The target was a DUF4291 domain-containing protein.

Target sequence: MVALRQIRAQYDDRTIVVYQAYSSAIAEPALRAGTFVPPFSFGRMTWIKPSFLWLMHRSNWARKPGQERILAVRITREGWEEALSQAVLTTSHPDRVAQAPVHVQWDPERSLRGAALNHYSIQVGVGRGLIERYAKEWVVGITEVTSQARKAAELAQGGRAEKAKRLLPPERPYPVPRATAQRLDIDG

Starting minibinder sequence: GLSKETRDMLREIRILLFYGYDKEAFKLIFKLFKKVPEKDKERVYEIILDLRDSPDVFENFLQ

Backbone model:
Amino acid sequence: MVALRQIRAQYDDRTIVVYQAYSSAIAEPALRAGTFVPPFSFGRMTWIKPSFLWLMHRSNWARKPGQERILAVRITREGWEEALSQAVLTTSHPDRVAQAPVHVQWDPERSLRGAALNHYSIQVGVGRGLIERYAKEWVVGITEVTSQARKAAELAQGGRAEKAKRLLPPERPYPVPRATAQRLDIDG
Amino acid sequence: GLSKETRDMLREIRILLFYGYDKEAFKLIFKLFKKVPEKDKERVYEIILDLRDSPDVFENFLQ
């Protein structure tokens, strides 16, 4: 059965929420400033992820070193869609990937308990040439959700999965233009 | 464990990512996945994901 590749995110008419996990050294200045500032690196690609559960799986629910602080980064949909319009899949020919300012990677979505699901979650790599615009033009605000992440993990481990699910963000299908869907293998 | 060759390539990829040499990093990642034995591909992929997000903190897994 072919796995569904769909962007699922928390969004409204103007903004979309993406997640990033960092150390306190990076997260605290960003939270104070309302956007990314040094020591956050503007010199390399930054990966953003609209799936909360995918990031929880990667960060081991905020317990991996360097990923202890979970940031909900609200960005403009205009910026998000501009990034997607310039994106190529990481599975494309290496010369095309190397030339692209934005990369897209599909990976299995994760359940509350960390199991791989039968559909995919998107990851978007914003290249160094766009990081200043990301931080200065696209980011509208940053909220820390580390305590929510850890509480959801505790509830799930304690057999209270239904209560843990009520802590998860309301993620739903995000529509994209047909040309973008074709270029990025989006199924819906 | 991963072979010495695989670990050396991952260390090189980490350095390239850390200093923002994205073109070189992605070419080397592609080359690595063509060379790595099938049994190791999932572990190598997980390491690459970690290096993309936190190249400064994951050196220990390469020893």

All structures and effects on binding described here were computed, not measured, with each verdict resting on how a structure prediction model rated the interface.

## Design 1: Gly20 and Phe26

With aspartate in place of both Gly20 and Phe26, the binder ranked far lower than its parent, the starting design. Gly20 had made a backbone hydrogen bond to target Arg128, and Phe26 had rested against target Met45 and His103. The variant could not be placed reliably, though trading a packed ring for a charge was a plausible cost. Changes were kept only when a design outranked its parent, so both were dropped.

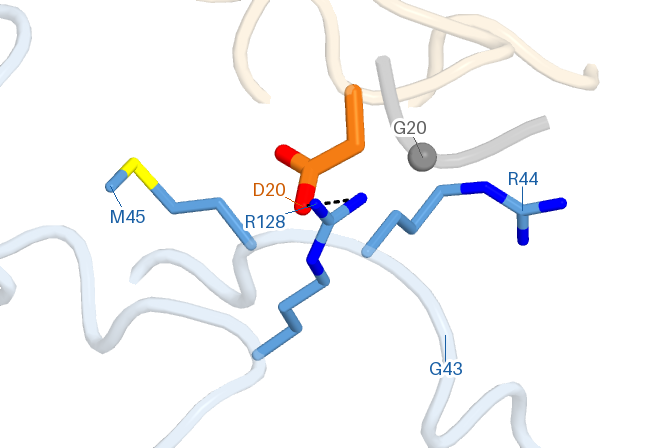
Aspartate (orange) in place of binder Gly20 (gray), with target Gly43, Arg44, Met45 and Arg128 in blue. Dashes in these pictures mark polar contacts in a single prediction; the discussion ignores those that don't recur across predictions.

## Design 2: Lys23 and Arg52

Aspartate in place of Lys23 and phenylalanine in place of Arg52 were together predicted to be strongly deleterious. Asp23 only grazed target Ala98, where the longer lysine had packed. Phe52 lay against target Arg44, Met45 and Trp47 but lacked arginine's hydrogen bond to target Gln123. New contacts, including a salt bridge from binder Asp22 to target Arg128, apparently did not compensate.

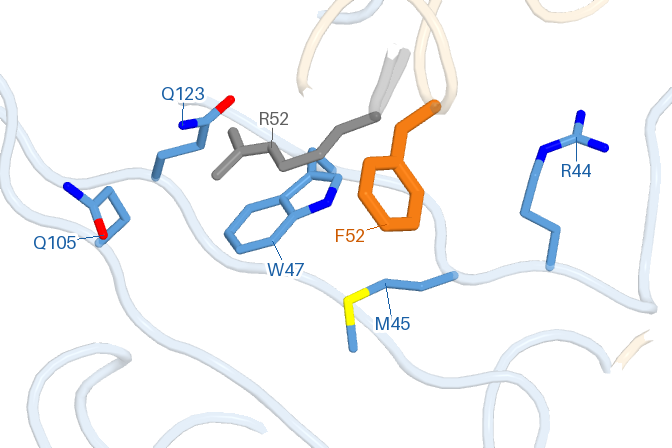
Phenylalanine in place of Arg52, with target Arg44, Met45, Trp47 and Gln123.

## Design 3: Phe26 and Arg52

Given methionine in place of Phe26 and aspartate in place of Arg52, the modelled interface deteriorated sharply. No dependable binding arrangement emerged. Either removing the ring beside target His103 or putting a short acid beside target Trp47 could have been responsible.

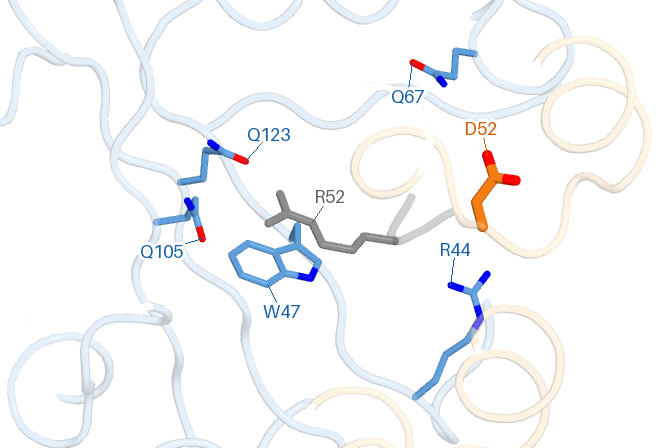
Aspartate in place of Arg52, laid onto the parent's pose, with target Arg44, Trp47 and Gln123.

## Design 4: Glu46

Aspartate in place of Glu46 was predicted to be about neutral. The shorter acid preserved both the salt bridge and the backbone hydrogen bond to target Arg58, suggesting that either length would serve. The parent stayed as it was.

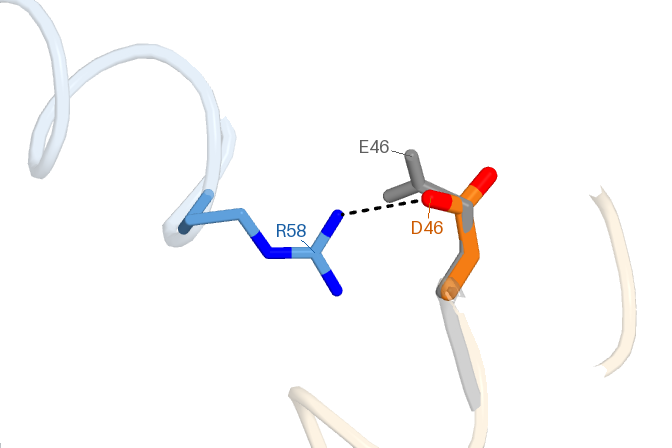
Aspartate in place of Glu46, with target Arg58.

## Design 5: Phe30 and Arg52

A design with methionine in place of Phe30 and lysine in place of Arg52 ranked much worse. Its position on the target was uncertain. Lysine conserved the charge but not arginine's flat guanidinium group, which may have suited target Trp47 and Gln123. Losing the Phe30 ring against target Pro94 could also have mattered.

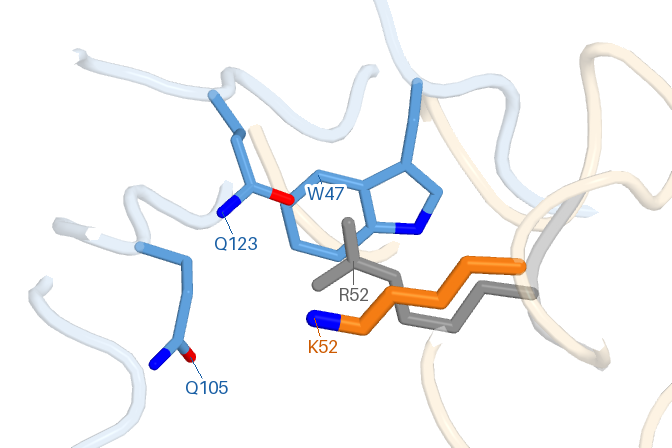
Lysine in place of Arg52, laid onto the parent's pose, with target Trp47, Gln105 and Gln123.

## Design 6: Gly20 and Tyr45

Tyrosine in place of Gly20, with arginine in place of Tyr45, had a large negative predicted effect. Tyr20 added packing against target Gly43 and Arg44. Arg45 exchanged tyrosine's hydrogen bonds to target Gln105 and Asp107 for a salt bridge to the latter. Elsewhere, binder Glu46 lost its bonds to target Arg58, and binder Arg52 its bond to target Gln123, suggesting a wider disturbance.

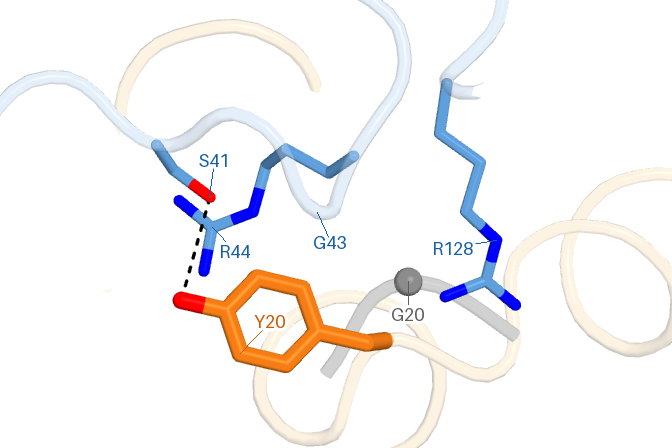
Tyrosine in place of Gly20, with target Ser41, Gly43, Arg44 and Arg128.

## Design 7: Gly20

Tyrosine in place of Gly20, alone, also ranked far lower. It kept the backbone bond to target Arg128, touched target Gly43 and Arg44, and hydrogen-bonded to target Ser41, so the contacts did not explain the result. Perhaps this binder loop needed a backbone shape that glycine adopts most easily.

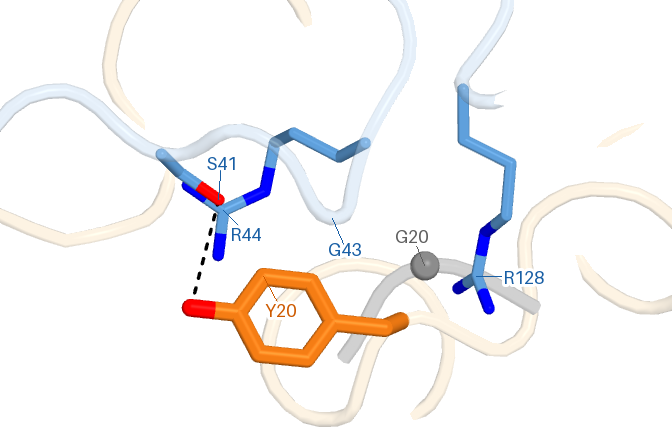
Tyrosine in place of Gly20, shown beside target Ser41, Gly43, Arg44 and Arg128.

## Design 8: Arg52

Valine in place of Arg52 made the modelled interface deteriorate greatly. Valine still met target Trp47 but could not hydrogen-bond to target Gln123. This single change pointed to arginine's reach and polar tip as important, since even a new salt bridge from binder Asp56 to target Arg44 did not offset their loss.

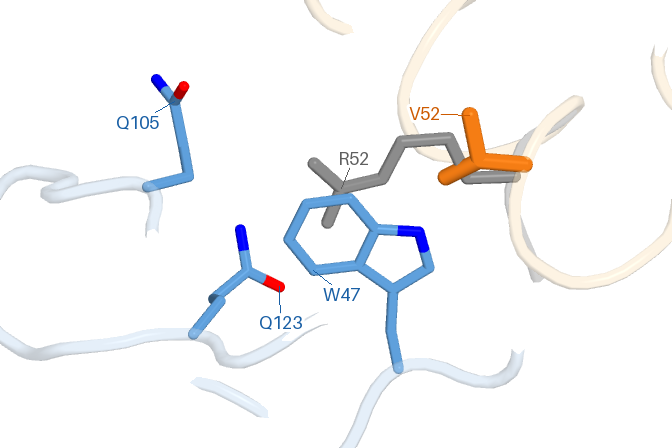
Valine in place of Arg52, with target Trp47, Gln105 and Gln123.

## Design 9: Leu17 and Phe30

For threonine in place of Leu17 and histidine in place of Phe30, the predicted effect was strongly negative. Position 17 still only brushed target Arg44, and His30 stayed against target Pro94, while binder Phe26 lost contact with target Met45. These small differences explained little. Threonine, a poorer helix former than leucine, may have unsettled the binder's first helix.

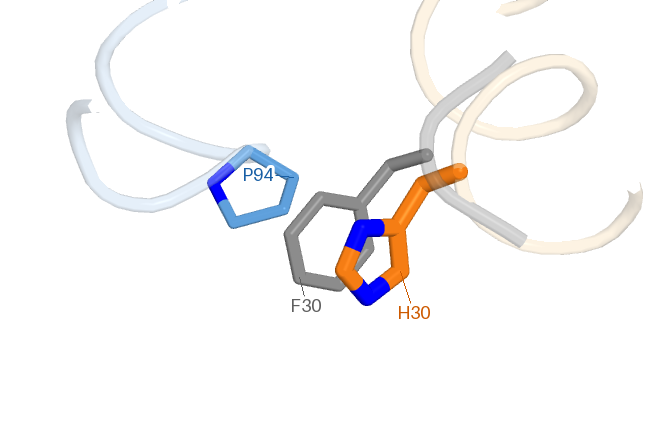
Histidine in place of Phe30, with target Pro94.

## Design 10: Asp50

Glutamine in place of Asp50 was predicted to be highly deleterious. From the binder's third helix, the aspartate had formed salt bridges with target Arg58 and Lys64, whereas the variant found no convincing placement. That basic patch probably needed a negative charge, which an amide lacks.

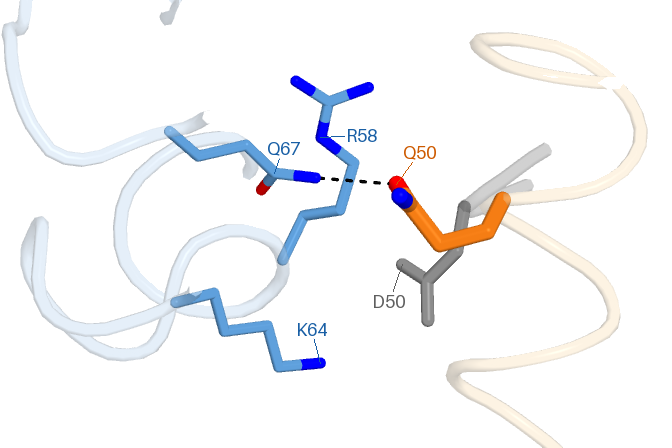
Glutamine in place of Asp50, with target Arg58, Lys64 and Gln67.

## Design 11: Lys27

With leucine in place of Lys27, the modelled interface improved. This second-helix position gave up a salt bridge to target Asp95 and instead packed against target Pro94 and Ala98. Binder Phe26 swapped target Met45 for Pro94, and binder Asp22 settled against target Arg44 and Met45. Covering a nonpolar patch seemed worth more than the ion pair. This design became the parent.

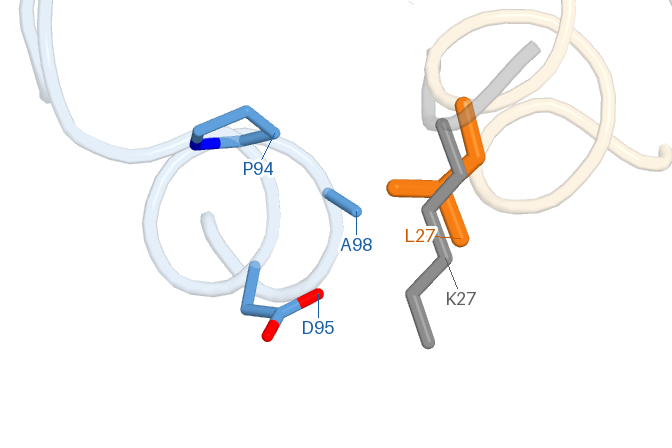
Leucine in place of Lys27, with target Pro94, Asp95 and Ala98.

## Design 12: Glu46 and Ser54

Combining aspartate in place of Glu46 with asparagine in place of Ser54 gave a design that ranked higher. Asp46 retained both bonds to target Arg58. In the loop after the binder's third helix, Asn54 lay against target Gly66, whose backbone had hydrogen-bonded to the serine. Asp46 alone had been neutral on the earlier parent, making Asn54 the likelier contributor. Both changes were carried forward.

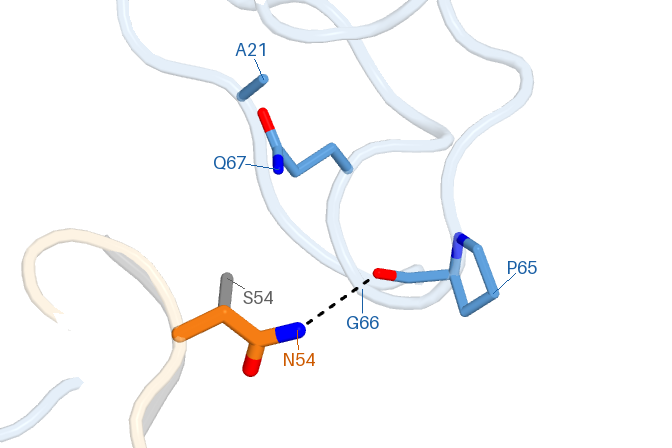
Asparagine in place of Ser54, with target Ala21, Pro65, Gly66 and Gln67.

## Design 13: Asp22 and Pro55

With asparagine in place of Asp22 and isoleucine in place of Pro55, the design ranked far worse. Asp22 had packed against target Arg44 and Met45 and hydrogen-bonded to the latter's backbone, but Asn22 scarcely reached Met45. Ile55 kept proline's contact with target Arg44. The lost charge, a looser binder loop, or both may have been the cause.

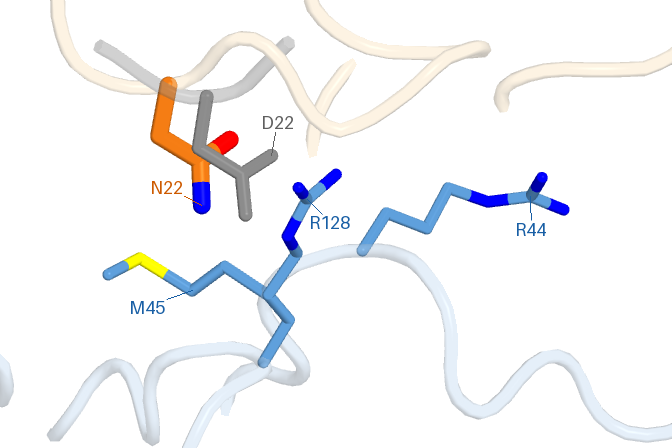
Asparagine in place of Asp22, with target Arg44, Met45 and Arg128.

## Design 14: Leu17 and Leu49

Tryptophan in place of Leu17 and tyrosine in place of Leu49 had a strongly negative predicted effect. Trp17 remained marginal to the interface. Tyr49 kept contact with target Arg58 and hydrogen-bonded to target Asp107, but lost leucine's packing against target Trp54. Binder Tyr45 lost its bond to target Gln105, and binder Arg52 sat near the likewise positive target Lys49, hinting that the larger ring crowded its neighbours.

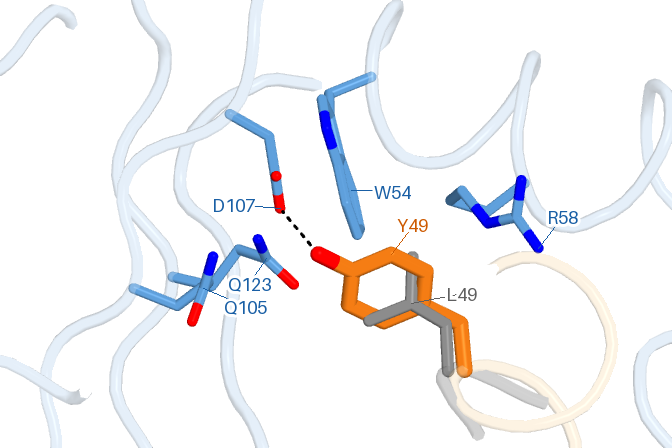
Tyrosine in place of Leu49, with target Trp54, Arg58, Gln105 and Asp107.

## Design 15: Leu49 and Arg52

With phenylalanine in place of Leu49 and methionine in place of Arg52, the modelled interface deteriorated severely. Phe49 stayed against target Arg58 but traded target Trp54 for Gln105. Met52 reached target Trp47 without the parent's hydrogen bonds to target Gln123 and Arg44, and binder Asp22 and Phe26 lost packing too. The pattern resembled that of Val52, although Phe49 may have shared the blame.

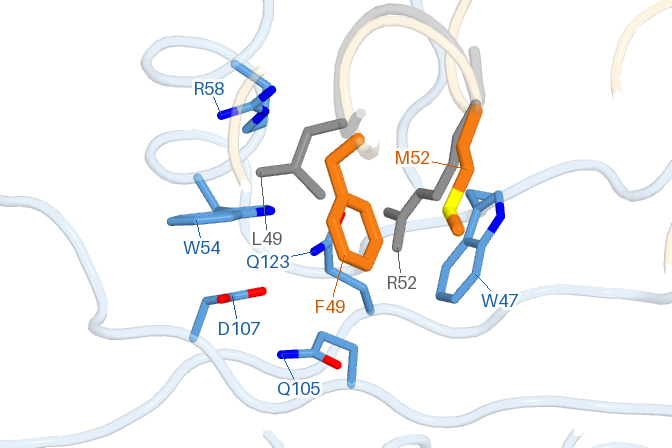
Phenylalanine in place of Leu49 and methionine in place of Arg52, with target Trp47, Trp54, Arg58, Gln105 and Gln123.

## Design 16: Phe30 and Asn54

Histidine in place of both Phe30 and Asn54 was predicted to be beneficial. His30 preserved the contact with target Pro94. His54 rested against target Tyr22 and Gln67 instead of Gly66, and binder Asp53 gained packing against target Trp47 and a hydrogen bond to its backbone. The new contacts clustered around position 54, but neither change was tested alone. Both entered the parent.

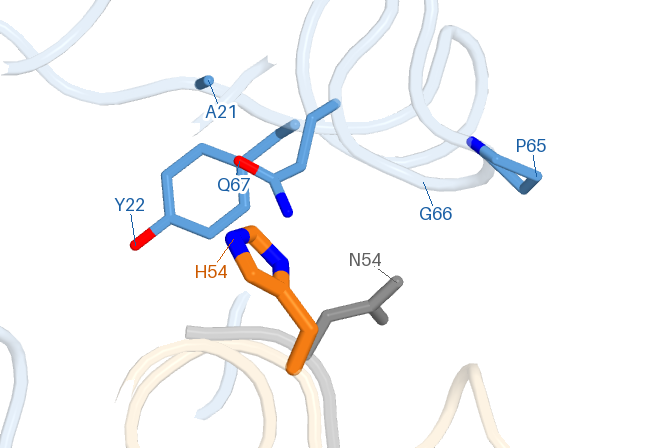
Histidine in place of Asn54, with target Tyr22, Gly66 and Gln67.

## Design 17: Phe18 and Phe61

Tyrosine in place of both Phe18 and Phe61 left the ranking essentially unchanged. Tyr18, like phenylalanine, only skimmed target Arg44. Tyr61 hydrogen-bonded to target Gln67 and the backbone of target Pro65, where Phe61 had made no lasting contact. Such peripheral bonds may merely have replaced bonds to water. Neither change was kept.

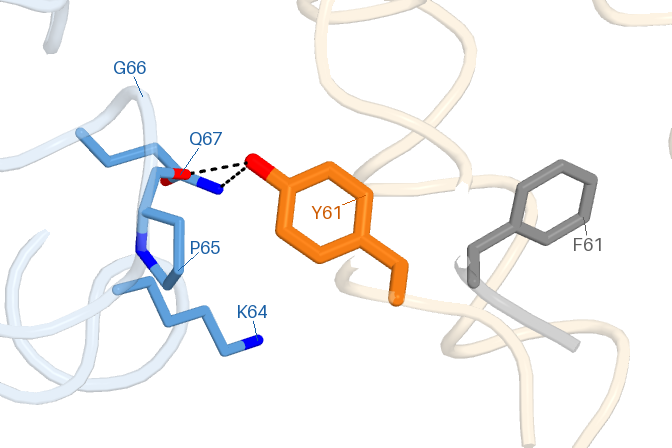
Tyrosine in place of Phe61, with target Lys64, Pro65, Gly66 and Gln67.

## The resulting binder

Design 16 was the best overall, ranking far higher than the start, with a confidently predicted interface. It carried leucine in place of Lys27, aspartate in place of Glu46, and histidine in place of both Phe30 and Ser54.

Final sequence: GLSKETRDMLREIRILLFYGYDKEAFLLIHKLFKKVPEKDKERVYDIILDLRDHPDVFENFLQ

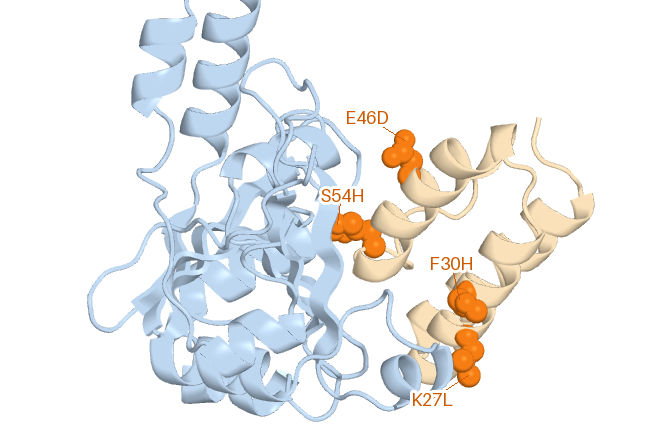
The final complex, with the target pale blue, the binder pale orange and side chains differing from the start as orange spheres.

In the binder's third helix, the predictions favored an acid at position 50 for target Arg58 and Lys64, and arginine at 52 for target Trp47 and Gln123. Either acid served at 46. Binder Asp53 paired with target Lys49 but was never varied. Evidence from paired changes supported keeping tyrosine at 45, for target Gln105 and Asp107, and leucine rather than an aromatic ring at 49.

Elsewhere in the binder, they favored glycine at 20 and leucine at 27, with Phe26 and a ring at 30 helping to cover the nonpolar patch around target Pro94 and Ala98. Aspartate at 22, beside target Arg44 and Met45, and histidine at 54, beside target Tyr22 and Gln67, were also preferred, though neither was tested in isolation.

The predictions argued against neutralizing binder Asp50, replacing Arg52 or adding bulk at Gly20, even where a change brought extra contacts.